Target (carboxymuconolactone decarboxylase-like domain-containing protein, from Agaricomycetidae): MADFATPEFLDELKSLYPAPSNYVDGDWFLAAGIAFSSSNCPDGVPHVLRYALEDLDKLPGTSDEDRRLLVRKMRDGIFKSGMISGYPKAINALATLYEATPEVLRDTEPLRDPSRSKEEIAAAGQAYFDSTYGDTATTVQPMLRSIYPDLEHFTTKLGYGYVYAFLEVTSAKETSFAMISALIANDTPRQVEWHLTGAIRNGATVEEVRAVREIALRIAVKAGISLKHEVPNI

Starting minibinder, 83 residues: MNLDTLEQSQDAIDDLADEADELISADGPPDMVKLHDLKSEAWDVLMAARINPEDDDDLRDEIEEAVDELEEVVEAALEALQQ

A model of the two together, with the target as the first chain:
Amino acid sequence: MADFATPEFLDELKSLYPAPSNYVDGDWFLAAGIAFSSSNCPDGVPHVLRYALEDLDKLPGTSDEDRRLLVRKMRDGIFKSGMISGYPKAINALATLYEATPEVLRDTEPLRDPSRSKEEIAAAGQAYFDSTYGDTATTVQPMLRSIYPDLEHFTTKLGYGYVYAFLEVTSAKETSFAMISALIANDTPRQVEWHLTGAIRNGATVEEVRAVREIALRIAVKAGISLKHEVPNI
Amino acid sequence: MNLDTLEQSQDAIDDLADEADELISADGPPDMVKLHDLKSEAWDVLMAARINPEDDDDLRDEIEEAVDELEEVVEAALEALQQ
């Protein structure tokens, strides 16, 4: 149940972000949508969608393509978050998002090209992994290989390649926001810390990262997640 | 960096400690992102050393102590930046 996803609560979340939203760049509403999904509160996702679309409609020059992009960002961000929070949660949130999406804004075709070669996917994965981890890639990648070579191969080539490195809809920065939001709900502070700095490497300001962290934290707490660990800050 | 041997892990943590000293000793406040990175890299080195099958517990213990020392120094620097 997401009864706490009131307009007043969403006003509060929106105000945490350091700049007014244009609803074309995935900011507070992207973090919020993913946090609801990752916190196992899929019913909150429609509230974020409706609020964001209403706010977008108040902006001058809003087009149908702007509305479609907003929905695409929420959908793709939730899909990406499933790598962390699990696809059962993502499925439930994507279902509620679909039901709440006006028919004219729904996509019927895949956004990712399903014919991409394994080599293209792997190269994209390594590139985005390197962008996210920066200099720390040189220790994290060997460490992953040491604990389980299948994990390292999956992470850098397939997970990053197919899921995260699709940057035409959710940008490198927005993808980092998706990961942070899911990791906070997951109560995994080490990976939260890794991706707070990763978001900065992917173009976020410190103020934006702090806002995304706070948005996700407030939703997780309201959703009843009992955090056993302190959530790192930057 | 290569963490396949305990000697390589020792070299890695020594390099990270040198980097931390340079960062903290420089004029002005140290780069917060670099401090967090050093902490993250130290943990990766520690994990590699812990799971390494080499039969050299003394060297493994030295690596763990070096990581602990580096983490303490970096955490103190991060706390100082918050004040």

The site was mostly helical, with target M143 and W194 offering hydrophobic surface amid polar T136, T139 and S146 and charged D135, R190, E193 and R201. The binder lay against it mainly through its second helix. All structures and shifts in binding described here came from computation, not experiment. Each design was compared with the parent sequence, meaning the best one up to that point.

## Design 1: H36→S

H36→S in the second helix was predicted to be harmful. The histidine had hydrogen-bonded to target E193 and packed against E193, T197 and I234. Serine was probably too short to do the same, and the complex could not be modelled with confidence.

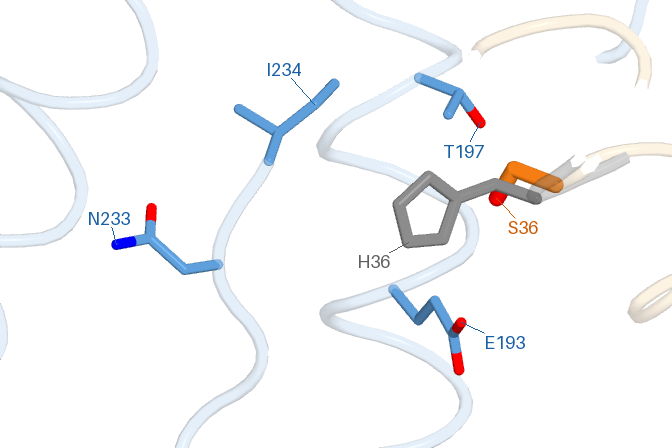
H36→S beside target E193, T197 and I234, with the old side chain gray, the new one orange and target residues blue. These views use one predicted model apiece and draw its polar contacts as dashes; the description keeps to bonds found in a majority of the models.

## Design 2: E41→K

E41→K left predicted binding about the same, and the parent sequence stayed. Glutamate had rested on target T136 and T139; lysine kept T136 and formed a salt bridge with D135. Losing T139, along with binder D44's contact with target M143, may have offset that gain.

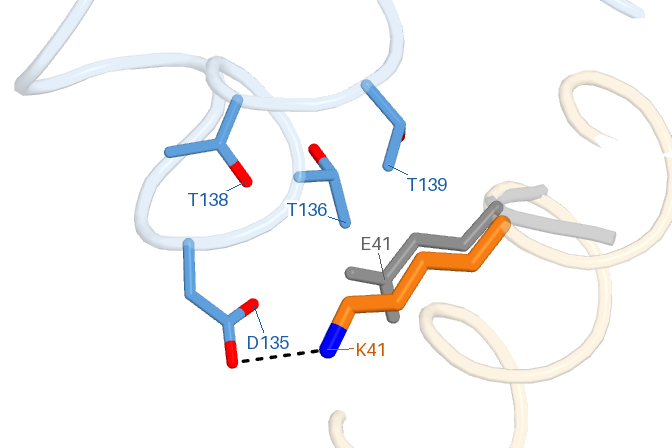
E41→K with target D135, T136 and T139.

## Design 3: W43→Y

With W43→Y, the design underperformed in silico. Tryptophan, midway along the binding helix, had packed against target M143, R190 and W194. No reliable pose emerged with tyrosine, whose single ring may have covered too little of that patch.

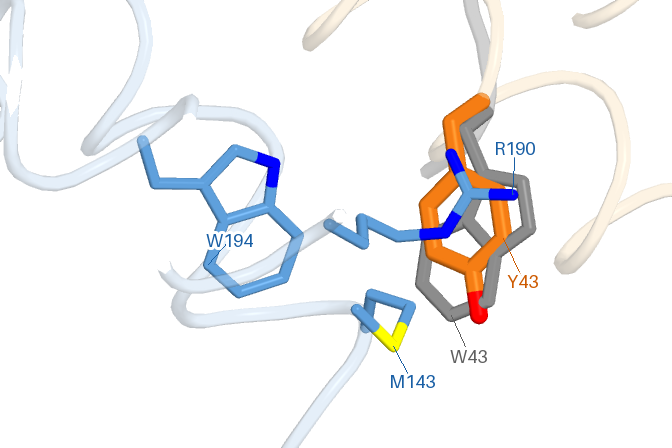
W43→Y with target M143, R190 and W194.

## Design 4: L3→N and W43→F

Combining L3→N with W43→F weakened predicted binding. Binder L3, in the N-terminal loop, had only grazed target T139, so the missing tryptophan was the likelier cause. The substitutions were not separated, however, and the binder's placement was uncertain.

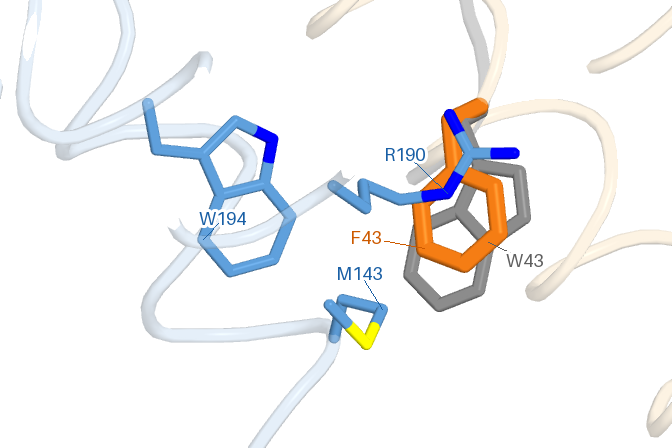
W43→F beside target M143, R190 and W194.

## Design 5: D44→E

The D44→E design was expected to be a weaker binder. Aspartate had hydrogen-bonded to target T139 and the backbone of V140 while touching M143. Glutamate kept the charge but gave no dependable pose, suggesting that its extra methylene did not fit this spot.

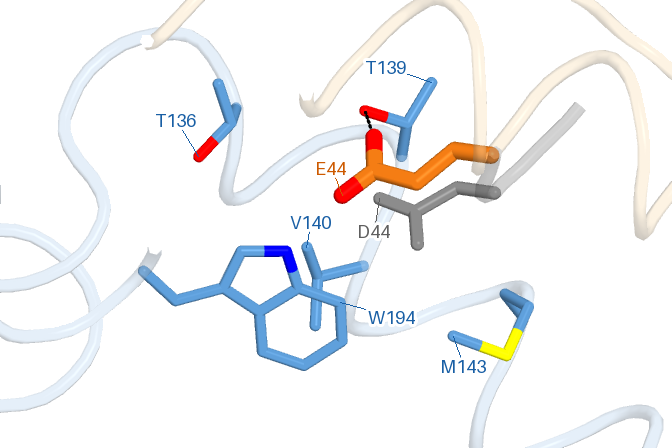
D44→E with target T139, V140 and M143.

## Design 6: W43→H

W43→H made binding less likely, by the model, and left the bound arrangement unresolved. Histidine's smaller, more polar ring presumably could not replace the broad indole surface against target M143, R190 and W194.

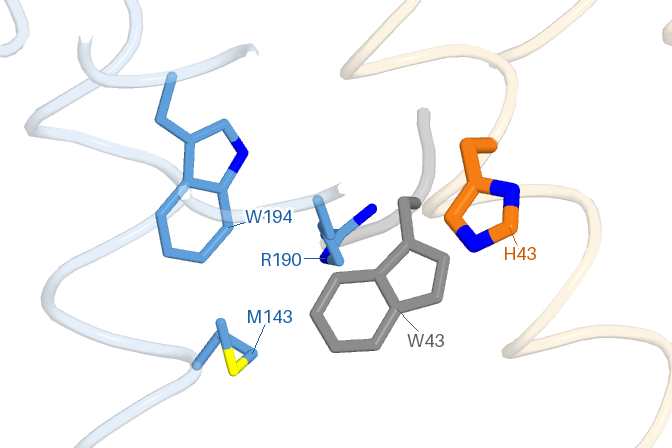
W43→H near target M143, R190 and W194.

## Design 7: S40→Y

Predicted binding was weaker with S40→Y. The serine, on the helix's binding face, had only brushed target W194. A bulky ring may have overfilled that gap, though there was no trustworthy structure in which to check for a clash.

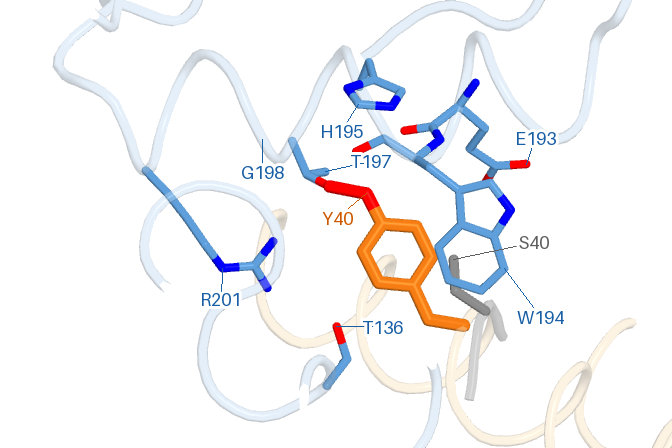
S40→Y among target T136, W194, T197 and R201.

## Design 8: I51→W

I51→W was predicted to be harmful. Isoleucine had lain against target S146 and I147 at one end of the interface. The tryptophan design could not be placed reliably, perhaps because a large, rigid ring suited that surface less than a compact aliphatic group.

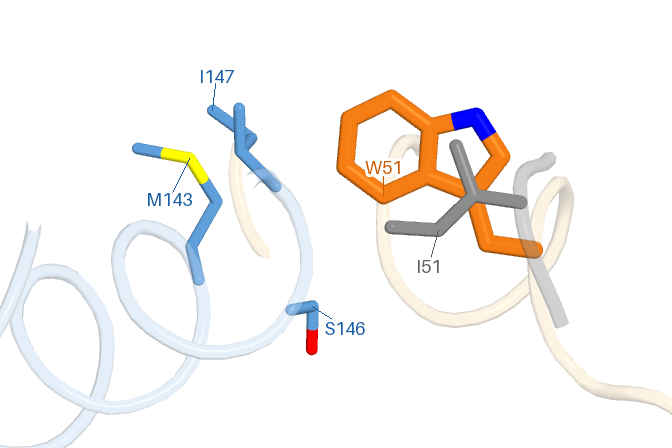
I51→W with target M143, S146 and I147.

## Design 9: H36→Q

The H36→Q design underperformed in silico and yielded no convincing pose. Glutamine could in principle have hydrogen-bonded to target E193. Taken with the serine result, this suggested that the histidine ring's shape and its packing against target T197 and I234 also mattered.

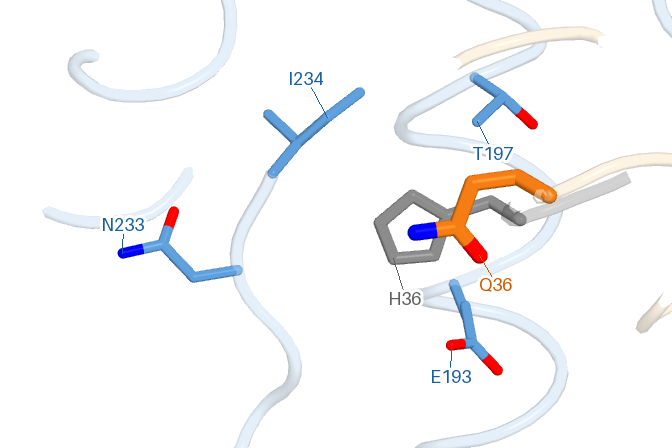
H36→Q with target E193, T197 and I234.

## Design 10: D44→A and A48→M

Combining D44→A with A48→M strengthened predicted binding, and both entered the parent sequence. Alanine at 44 gave up the hydrogen bonds to target T139 and V140 but still touched M143. Position 48, previously without a steady contact, now reached target M143 and S146. Binder E41 gained a hydrogen bond to target T139, while binder V33 and I51 lost contact with target T197 and I147, respectively.

Removing a charge beside M143 and adding hydrophobic cover could both have helped, but neither substitution was tested alone.

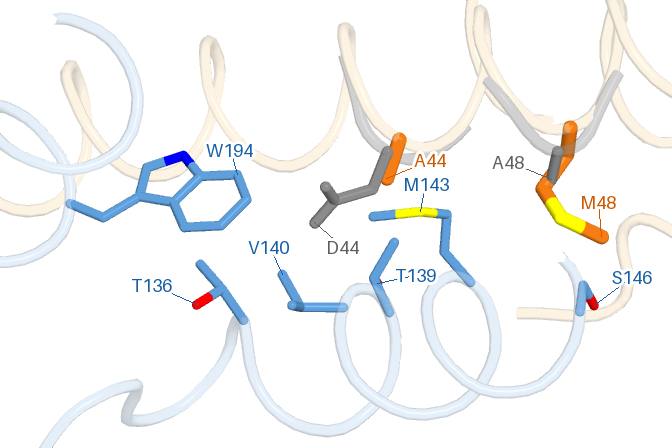
D44→A and A48→M with target T139, V140, M143 and S146.

## Design 11: W43→N

W43→N was expected to give a weaker binder than the new parent sequence. Asparagine hydrogen-bonded to target R190 but lost the packing on M143, R190 and W194, and binder H36 came away from target E193. Gains elsewhere, including a hydrogen bond from binder D37 to target T197, apparently did not compensate.

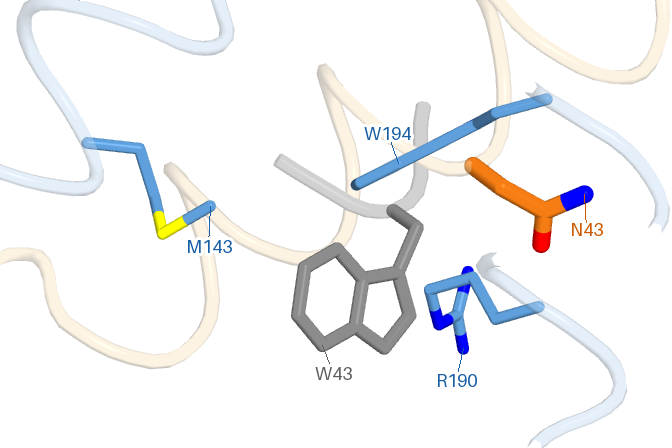
W43→N with target M143, R190 and W194.

## Design 12: M47→V

M47→V was predicted to be helpful and was carried forward. Both side chains packed against target M143, so the contacts did not explain the result. Valine may simply have had less flexibility to lose on binding.

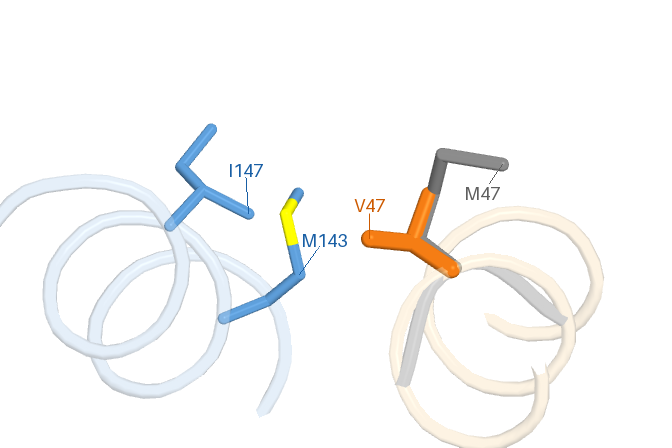
M47→V beside target M143 and I147.

## Design 13: D37→E

D37→E was predicted to be harmless but no improvement, and was not kept. Glutamate preserved the packing on target T136 and the salt bridge with R201, while lying near the like-charged D135. Binder K34 gained a salt bridge with D135, but binder S40 lost the hydrogen bond it now made to target W194, so the effects may have cancelled.

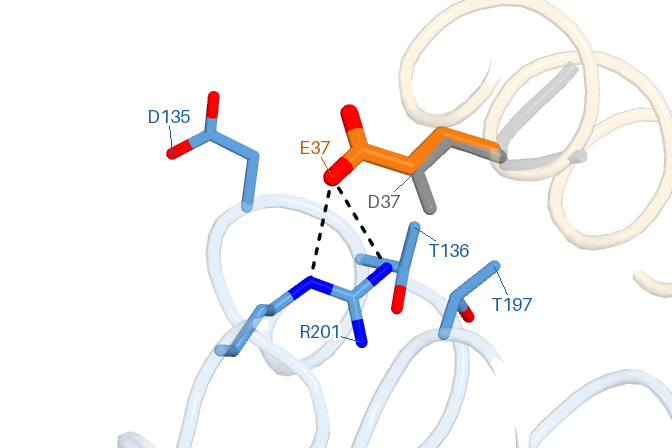
D37→E with target D135, T136 and R201.

## Design 14: S40→T

With S40→T, the design outperformed the parent sequence in silico and replaced it. Threonine retained serine's hydrogen bond to target W194 and added packing against T136 and W194. Its extra methyl group seemed to fill a space too small for tyrosine.

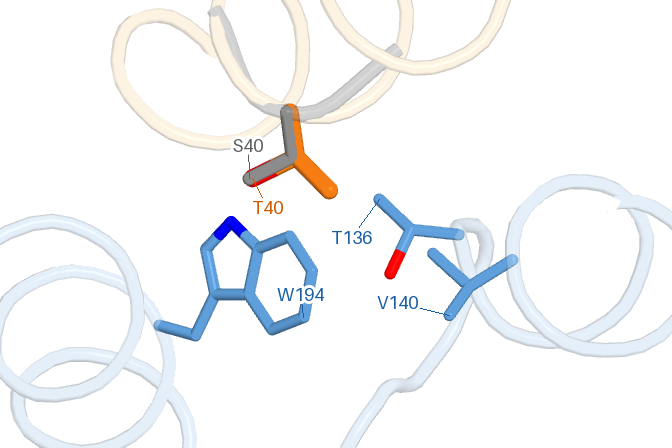
S40→T with target T136, V140 and W194.

## Design 15: K39→Y

By the model, the K39→Y design was less likely to bind. Tyrosine still leaned on target E193 but could not reproduce lysine's salt bridge, which pointed to the positive charge as the useful feature.

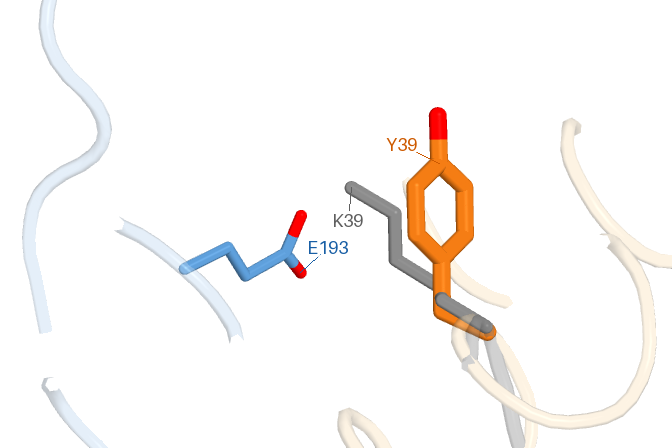
K39→Y beside target E193.

## Design 16: S9→I and E41→K

Together, S9→I and E41→K made little difference to predicted binding, and neither was kept. Position 9, in the binder's first helix, had no lasting target contact before or after. Lysine at 41 packed on target T136 and T139 as glutamate had, again suggesting that charge mattered little there.

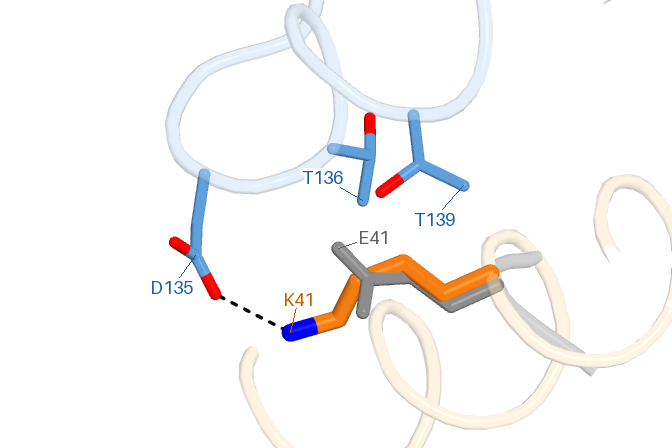
E41→K near target D135, T136 and T139.

## Design 17: H36→D and A44→L

Predicted binding was far weaker with H36→D and A44→L. Aspartate hydrogen-bonded to target T197, but lost histidine's hydrogen bond to E193 and put a negative charge beside that glutamate. Leucine added contacts with target T139 and V140, while binder V33 and I51 lost theirs with target I200 and S146, respectively. Repulsion at 36 was a plausible cause, although bulk at 44 could have contributed.

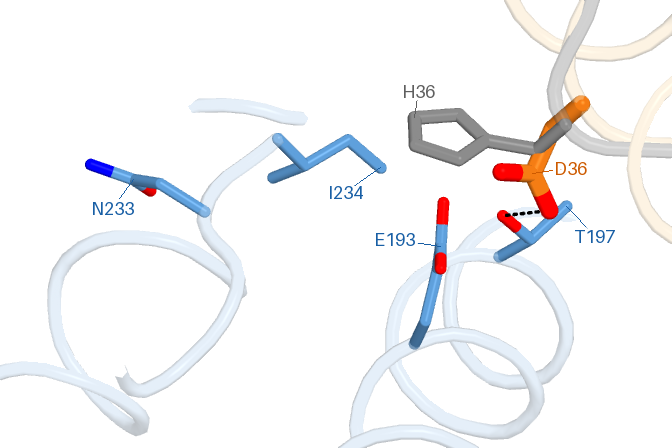
H36→D with target E193, T197 and I234.

## Design 18: W43→D and M48→Q

The design carrying W43→D and M48→Q underperformed by a wide margin in silico. Aspartate formed a salt bridge with target R190 and a hydrogen bond to W194, but no longer reached M143. Glutamine still touched target M143 and hydrogen-bonded to S146. Meanwhile, binder T40 lost its hydrogen bond to W194, and binder R50 came close to the like-charged R190. New polar bonds were apparently a poor trade for hydrophobic surface, though each substitution's share was unknown.

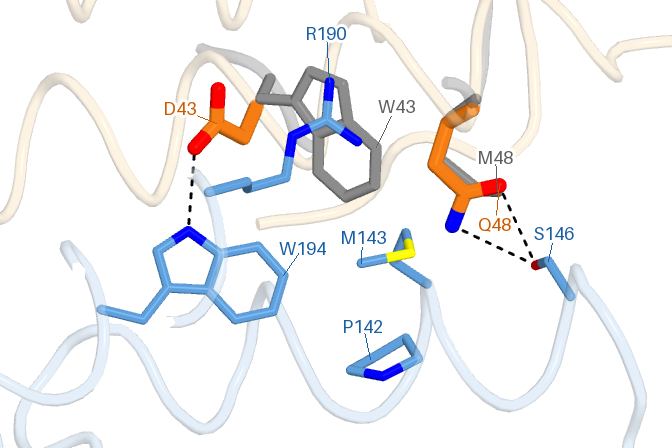
W43→D and M48→Q with target M143, S146, R190 and W194.

The best design overall carried S40→T, D44→A, M47→V and A48→M. It was expected to be a far stronger binder than the start, and its interface was modelled with confidence.

Final sequence: MNLDTLEQSQDAIDDLADEADELISADGPPDMVKLHDLKTEAWAVLVMARINPEDDDDLRDEIEEAVDELEEVVEAALEALQQ

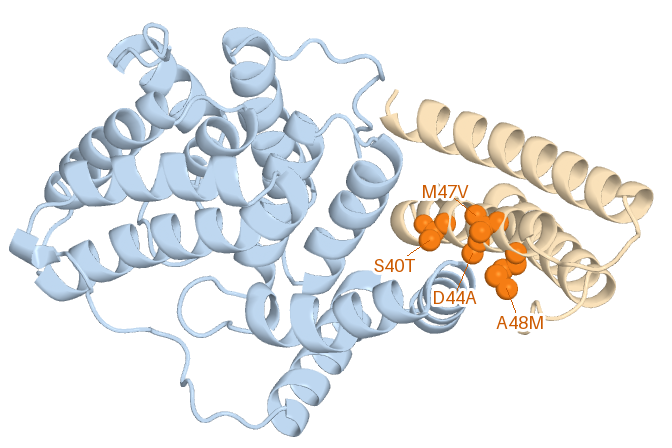
The final complex, with the target pale blue, the binder pale orange and side chains that differ from the start as orange spheres.

For this target, the predictions favored a helix with tryptophan at 43 spanning target M143, R190 and W194, and with histidine at 36 and a positive charge at 39 facing target E193. They preferred nonpolar side chains around target M143 (valine at 47, and alanine at 44 paired with methionine at 48) and a small hydroxyl-bearing residue at 40, with threonine the best tried. Either acid at 37 paired with target R201, and position 41 accepted either charge. They disfavored replacing binder W43 or H36, placing large rings at 40 or 51, and lengthening the acid at 44, and they suggested keeping negative charge away from target E193.